A lone tryptophan sat in a helix of the binding site, with nonpolar side chains and a basic stretch making up much of the surface around it. The target was a helix-turn-helix domain-containing protein from Arcobacteraceae, and the binder was an antibody Fv.

Target sequence: MSIQDDIETYLNQINQMGYEKILNLNSKQTAQIIGVSASTIEGWRKQGIGVDFIEAGGRILYPKLKIAEFQANRKIKTA

Starting design: VH: QVQLQQSGDDLVKPGASVKLSCKASGYTLTSRSSDWIKQRPGQGLEWIGRIVLKSGDAYYNEIFKGKATLTVDISSSTAYIQLSSLSSEDSAVYFCARPRIYYIEFLYWGQGTSVTVSS VL: DIQMTQSPASLSASVGETVTITCRTSGDISNFLAWYQQKQGKSPQLLVYNAKNLLDGVPSRFSGSGSVTQYTLKISSLQPEDFGNYYCQHTSSTTYTFGGGTKVEIK

Computed backbone of the complex, before any changes:
Amino acid sequence: MSIQDDIETYLNQINQMGYEKILNLNSKQTAQIIGVSASTIEGWRKQGIGVDFIEAGGRILYPKLKIAEFQANRKIKTA
Amino acid sequence: QVQLQQSGDDLVKPGASVKLSCKASGYTLTSRSSDWIKQRPGQGLEWIGRIVLKSGDAYYNEIFKGKATLTVDISSSTAYIQLSSLSSEDSAVYFCARPRIYYIEFLYWGQGTSVTVSS
Amino acid sequence: DIQMTQSPASLSASVGETVTITCRTSGDISNFLAWYQQKQGKSPQLLVYNAKNLLDGVPSRFSGSGSVTQYTLKISSLQPEDFGNYYCQHTSSTTYTFGGGTKVEIK
Repeated sequence: MSIQDDIETYLNQINQMGYEKILNLNSKQTAQIIGVSASTIEGWRKQGIGVDFIEAGGRILYPKLKIAEFQANRKIKTA
Repeated sequence: QVQLQQSGDDLVKPGASVKLSCKASGYTLTSRSSDWIKQRPGQGLEWIGRIVLKSGDAYYNEIFKGKATLTVDISSSTAYIQLSSLSSEDSAVYFCARPRIYYIEFLYWGQGTSVTVSS
Repeated sequence: DIQMTQSPASLSASVGETVTITCRTSGDISNFLAWYQQKQGKSPQLLVYNAKNLLDGVPSRFSGSGSVTQYTLKISSLQPEDFGNYYCQHTSSTTYTFGGGTKVEIK
């Protein structure tokens, strides 16, 4: 399976969690998807690791595609 | 290949300070931070802290605040740790390590620098 | 902070045996767990990340398993080059705590 297939799989899973109509998620939503605390998502960002983000109007948002890419890249064994 | 080359071992007196270096070479484009880990003789691993290479912002394990100071020289791809007010408990091997942004774990490790505090 | 309890502290086994090392956590770390091998006088080397994923080049006799608060590293058909120290580490927060280590000695 290619990395692109894994990314699509995670995108579908994120959509099934109720985020199909949202492109950019906040720290709390991202934390729920990944399985860590919101403070961990923020801390990783400050420390230069974790999910890629954007800044919009003074807010930090995590693009759904980047969340899916993070999940796909930290998993070797995909079904 | 990413390689982390650490400075040579040191023998120092109590109360002194020492500054250790870790120079990166190879394909380091995926590394945005550099970490330091302490291992006392016959003991396990302790995370000291992390420095963000681009900003120079440092984050510390609470027990090393006041003991360790992390800095970076981006132009030479070199990270530093300074250890102050040395005592026998600071005698250890100090490793530098680097994660990759999608792999939070420490993928790249230096060879370690032994610091011996004696007298 | 998440506390890590690694067991056993040491074990001895013959070549060809299967050994299991366990890491227990004080809270759910959602498979954000790594395993490292450290041979005497050397730096640690990453073996397993995200609880179950072998790093490329790691022999298939190593396997990681577990979930939530209990994780295991299994070494099947132990080889002479496998002796050394093994450490787990959680990565589910911004404090990167290591387990206490397990010394594996070959009989």

All structures and binding changes here were computed, and none was measured. Binder residues carry H: for the heavy chain or L: for the light chain, and target residues have no prefix. Numbering runs sequentially along each chain and follows no antibody scheme.

The first variant, H:V52I, was classed as lowering predicted affinity. In CDR-H2, H:Val52 had rested against Gln47. Isoleucine adds just one carbon, but it could not be placed reliably, so the contacts offered no explanation. The starting design was kept.

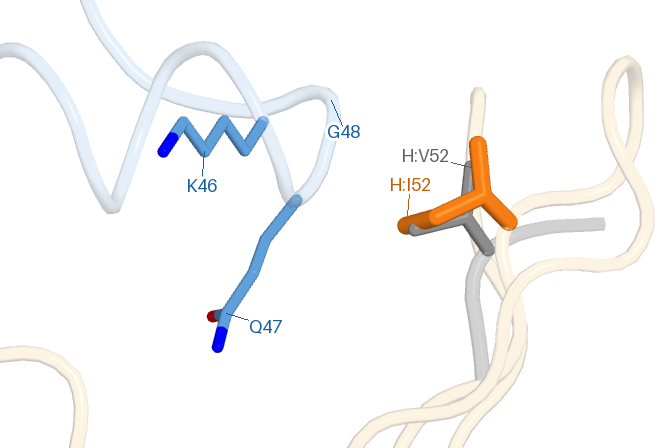
H:V52I near Lys46, Gln47 and Gly48, with the old side chain in gray, the new one in orange and target residues in blue. Here and below, any dashes link polar atoms that lie close in one sampled model; some don't hold up in repeat predictions, and the text doesn't count them.

H:I104F, compared with the starting design, produced about the same predicted binding. In CDR-H3, H:Ile104 lay against Trp44, the lone tryptophan, and Ile49. The larger phenylalanine kept both and reached Gly50, Phe70 and Arg74, but the light chain lost hydrogen bonds to Gly35 and Trp44 and its contact with Ile34. Gains and losses may have cancelled, and the swap was not kept.

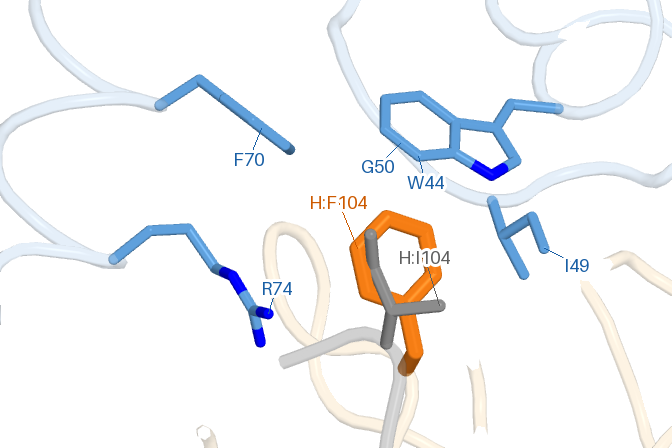
H:I104F with Trp44, Ile49, Gly50, Phe70 and Arg74.

With H:P99L and H:I104L in place, the target was predicted to be engaged better than by the starting design. H:Pro99 had only grazed Ile49, whereas leucine packed against it. H:Leu104 stayed on Trp44 and exchanged Ile49 for Phe70. Elsewhere, H:Tyr102 gained a hydrogen bond to Lys66, while the light chain lost two. The leucines plausibly covered the nonpolar patch more fully between them, though neither was tested alone. Both were carried forward.

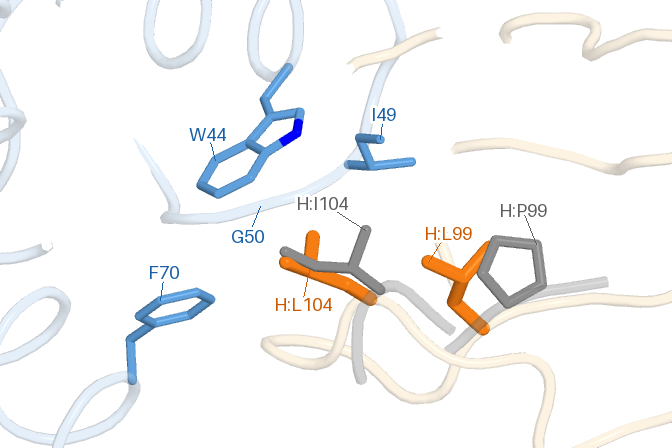
H:P99L and H:I104L with Trp44, Ile49, Gly50 and Phe70.

L:S92L improved predicted binding over the best design so far. This CDR-L3 serine had been only brushing Val36, Thr40 and Trp44. Leucine settled against Val36, and its backbone formed a hydrogen bond to Trp44. H:Leu104 also picked up Ile49, and L:Thr94 bonded to Gln47. A longer, nonpolar side chain probably suited the valine better than a small hydroxyl did. The swap was kept.

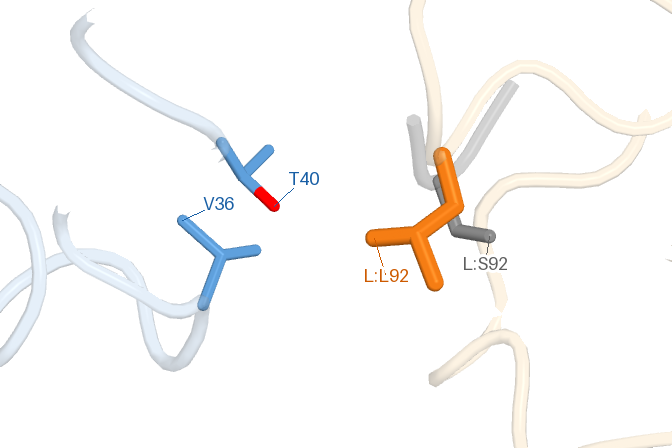
L:S92L beside Val36 and Thr40.

The variant combining H:L29S, H:Y103F and H:L107V was classed as raising predicted affinity. Positions H:29 in CDR-H1 and H:107 in CDR-H3 had no lasting target contact before or after. H:Tyr103 had leaned on Asn73, while phenylalanine merely skimmed Arg74. That arginine changed partners, losing L:Phe32 and a hydrogen bond with L:Asn50 but gaining H:Leu104 and a salt bridge with H:Glu105. The benefit may therefore have come indirectly, through a resettled CDR-H3. All three swaps were carried forward.

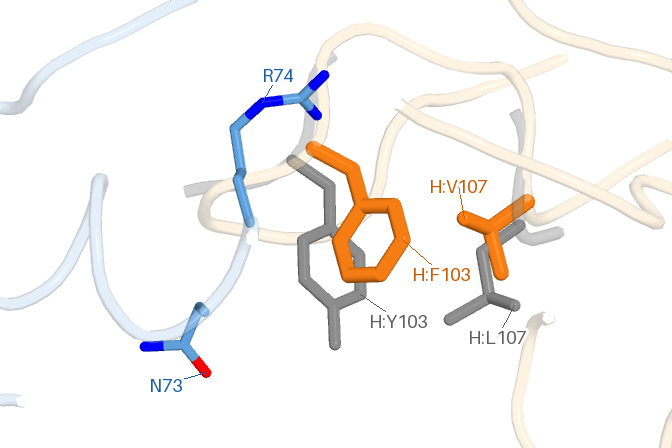
H:Y103F and H:L107V with Asn73 and Arg74.

H:L99M, L:N31G and L:T91S, compared with the best design so far, produced looser predicted binding. Methionine met Ile49 as leucine had, L:31 stayed off the target, and L:91 remained at the fringe of Trp44. The contacts did not explain the decline, although the extra flexibility of methionine or glycine could have carried a cost. The swaps were dropped.

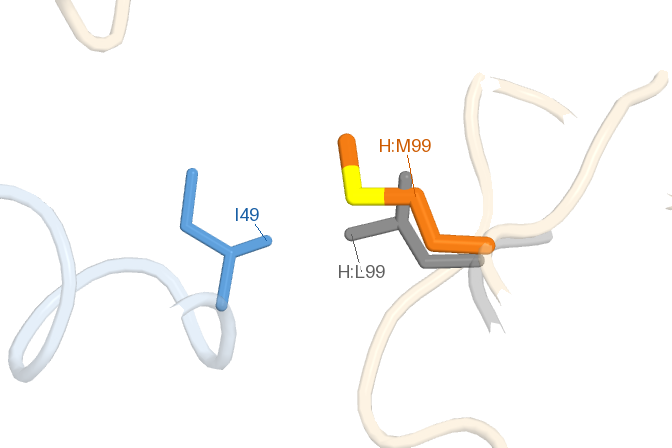
H:L99M beside Ile49.

With H:L104I, L:L92D and L:Y96R in place, the target was predicted to be engaged less well than by the best design so far. Isoleucine at H:104 kept the same three partners, and arginine at L:96 was as marginal to Ile49 as tyrosine had been. Aspartate at L:92 gave up the packing on Val36, and L:Thr94 lost its bond to Gln47. Placing a charge by a nonpolar surface was a plausible cause, though it was not isolated. None was kept.

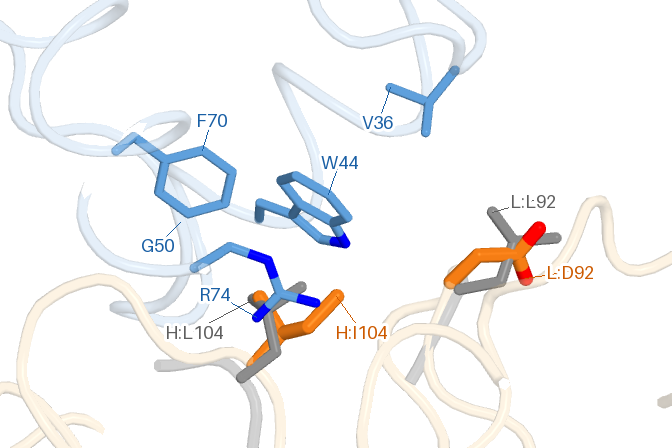
H:L104I and L:L92D with Val36, Trp44, Gly50, Phe70 and Arg74.

H:S55N, H:I101K and L:S93N together improved predicted binding. Position H:55 remained out of steady contact, and L:Asn93 only brushed Thr40 and Trp44. H:Ile101 had grazed Asp52, whereas lysine lay near Lys66, a pairing of like charges that would normally be unfavorable. H:Tyr102 gained a backbone hydrogen bond to Arg74, which may have helped, while L:Thr94 lost its bond to Gln47. The swapped residues' own contacts explained little, but all three were carried forward.

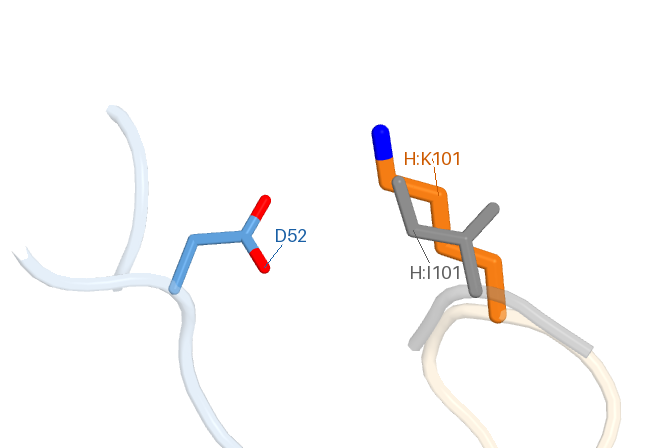
H:I101K with Asp52.

The variant with L:Y49I, L:T91S and L:Y96I was classed as reducing predicted affinity. The framework residue L:Tyr49 had lain against Arg74, and isoleucine kept that contact and added Ile76. L:Ser91 stayed peripheral, and L:Ile96 lost the tyrosine's faint touch on Ile49. The contacts gave no clear cause, but removing two aromatic rings may have cost the loops some support. The variant was set aside.

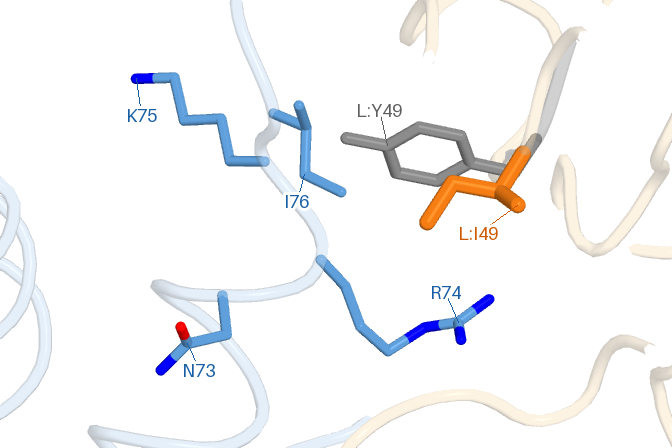
L:Y49I with Asn73, Arg74, Lys75 and Ile76.

H:Y59R and L:N50I, compared with the best design so far, produced far looser predicted binding. Arginine at H:59 still lay against Gln47, as tyrosine had. In CDR-L2, L:Asn50 had hydrogen-bonded to the backbone of Arg74, whereas isoleucine could only pack against that residue, and L:Asn53 stopped packing against Lys75. Depriving a backbone group of its polar partner may have been costly, as may the added positive charge. Both swaps were discarded.

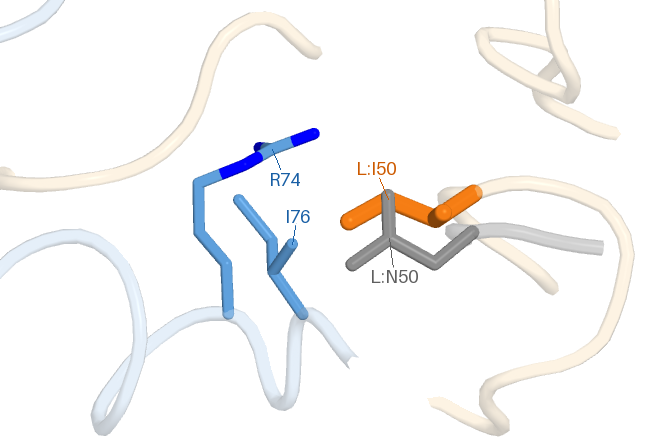
L:N50I beside Arg74 and Ile76.

With H:L99F, H:E105R and L:F32Y in place, modelled engagement of the target was far poorer than for the best design so far. H:Phe99 kept the contact with Ile49, and L:Tyr32 in CDR-L1 added Trp44 and a hydrogen bond to Arg74 while staying on Val36. Reversing the charge at H:105, however, removed the salt bridge to Arg74. H:Tyr102 also shifted toward Gly50, losing its packing on Glu69 and Asn73 and its bond to Arg74. The charge reversal seemed the likeliest cause, and the new contacts did not compensate. Nothing was kept.

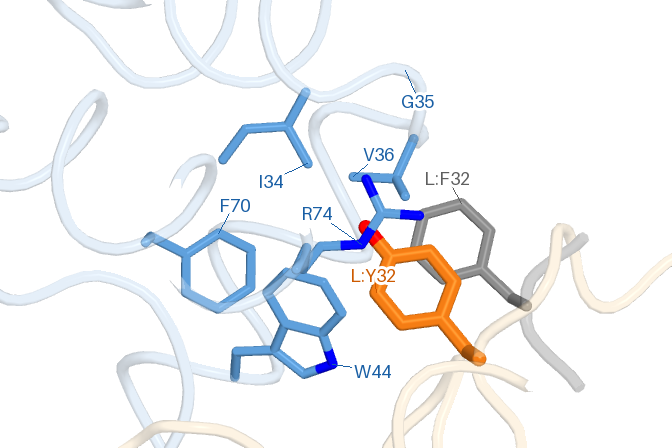
L:F32Y with Ile34, Gly35, Val36, Trp44, Phe70 and Arg74.

H:N55S, H:F103Y and L:N93S, each restoring a starting residue, together weakened predicted binding. Position H:55 still made no steady contact, H:103 still skimmed Arg74, and L:93 still brushed Trp44, though no longer Thr40. The clearest change was the loss of the H:Tyr102 backbone bond to Arg74, suggesting that peripheral residues helped to position CDR-H3. The reversions were not adopted.

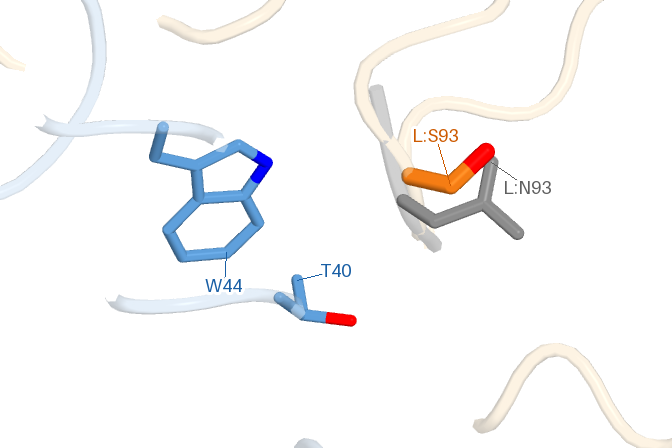
L:N93S with Thr40 and Trp44.

The variant pairing H:V52S with H:Y59K was classed as lowering predicted affinity. Both CDR-H2 positions lay against Gln47 before and after, and the only contact lost was that of L:Asn53 with Lys75. Valine and an aromatic ring may have covered the glutamine better than a small hydroxyl and a flexible, charged chain could. The pair was dropped.

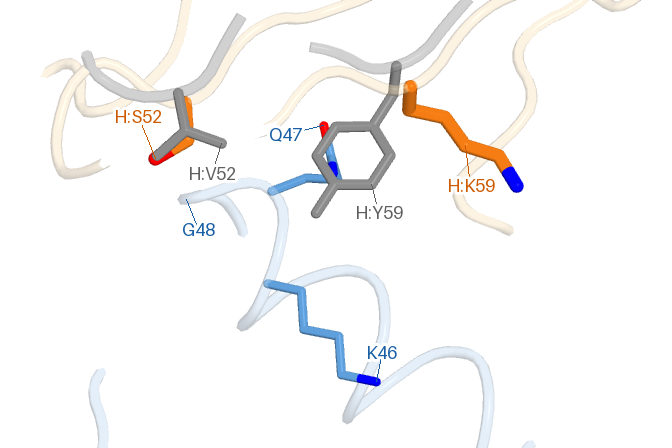
H:V52S and H:Y59K with Lys46, Gln47 and Gly48.

H:F103G, L:Y49N and L:N50T, compared with the best design so far, gave looser predicted binding. All three positions drew back from Arg74: glycine lost a light touch, L:Asn49 lost the tyrosine's packing, and L:Thr50 lost the hydrogen bond to its backbone. H:Tyr102 and H:Leu104 also let go of the arginine, although L:Phe32 gained it along with Ile34. Dismantling this cluster probably accounted for the result, and the swaps were rejected.

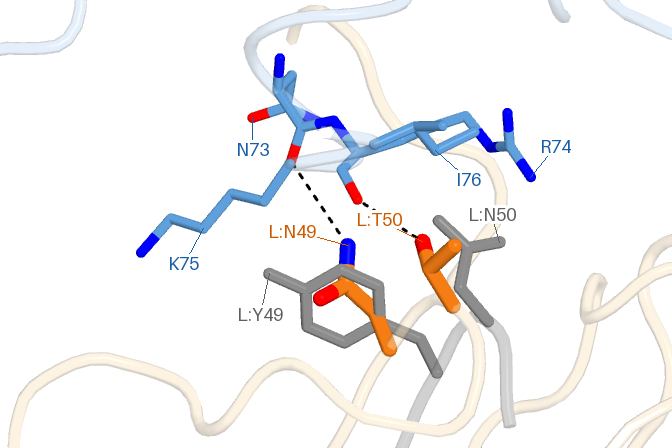
L:Y49N and L:N50T with Asn73, Arg74, Lys75 and Ile76.

With H:R32L, H:V52S and L:Y49Q in place, the target was predicted to be held less well than by the best design so far. In CDR-H1, H:Arg32 had packed against Gly48, bonded to the Gly50 backbone and formed a salt bridge with Asp52. Leucine, lacking both charge and side-chain donors, only grazed Gly48. H:Ser52 slackened on Gln47, and L:Gln49 stayed on Arg74, but H:Tyr102 lost its bond there. Losing the polar contacts of H:Arg32 probably contributed. None of the swaps was kept.

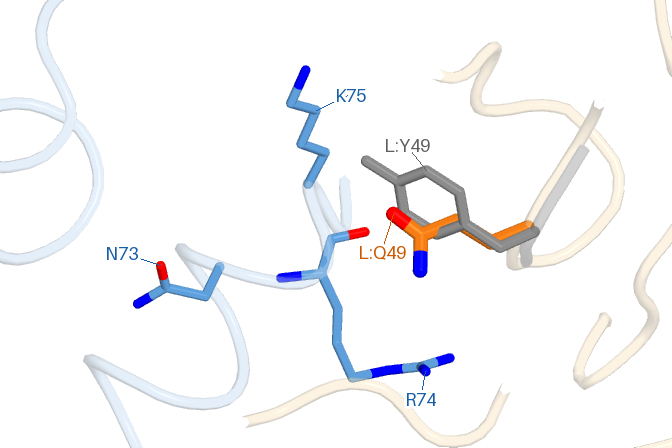
L:Y49Q with Asn73, Arg74 and Lys75.

H:L104D greatly weakened predicted binding. Leucine had nestled among Trp44, Phe70 and Arg74, while aspartate found no steady partner, not even the arginine. H:Tyr102, L:Tyr49 and L:Asn53 lost contacts with Arg74 too, although L:Phe32 and L:Asn50 gained packing there. A carboxylate is expensive to strip of water, and it probably could not settle against the two aromatic rings. Leucine was retained.

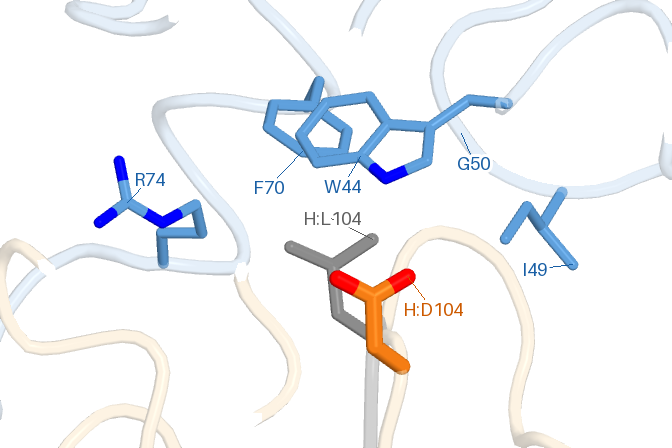
H:L104D with Trp44, Ile49, Gly50, Phe70 and Arg74.

The best design overall carried H:L29S, H:S55N, H:P99L, H:I101K, H:Y103F, H:I104L, H:L107V, L:S92L and L:S93N. It was predicted to bind far better than the starting design, and its interface was modelled with confidence.

Final design: VH: QVQLQQSGDDLVKPGASVKLSCKASGYTSTSRSSDWIKQRPGQGLEWIGRIVLKNGDAYYNEIFKGKATLTVDISSSTAYIQLSSLSSEDSAVYFCARLRKYFLEFVYWGQGTSVTVSS VL: DIQMTQSPASLSASVGETVTITCRTSGDISNFLAWYQQKQGKSPQLLVYNAKNLLDGVPSRFSGSGSVTQYTLKISSLQPEDFGNYYCQHTLNTTYTFGGGTKVEIK

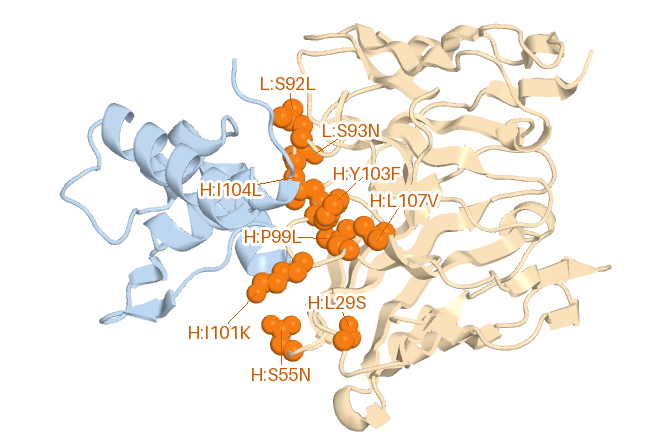
The final complex, with the target in pale blue, the binder in pale orange and side chains that differ from the start as orange spheres.

The predictions favored a binder that covered Trp44, Ile49 and Phe70 with nonpolar side chains, here leucines at H:99 and H:104, with H:Tyr102 spanning Glu69, Phe70 and Asn73. Leucine at L:92, near Val36, also helped, although it was not among the firm contacts of the final model. Around Arg74, they favored an acid at H:105, an aromatic ring at L:49, and asparagines at L:50 and L:53 to bond with the target's backbone. Elsewhere, the preferred design paired H:Arg32 with Asp52 and surrounded Gln47 with H:Arg50, H:Val52, H:Tyr59 and L:Thr94.

The clearest thing to avoid was aspartate at H:104, which was tested alone. On the less direct evidence of combined swaps, the predictions also disfavored an acid at L:92, positive charge at H:59 or H:105, and side chains that gave up the polar contacts at H:32 or L:50. Added contacts alone did not ensure better predicted binding, especially when the network around Arg74 was disturbed.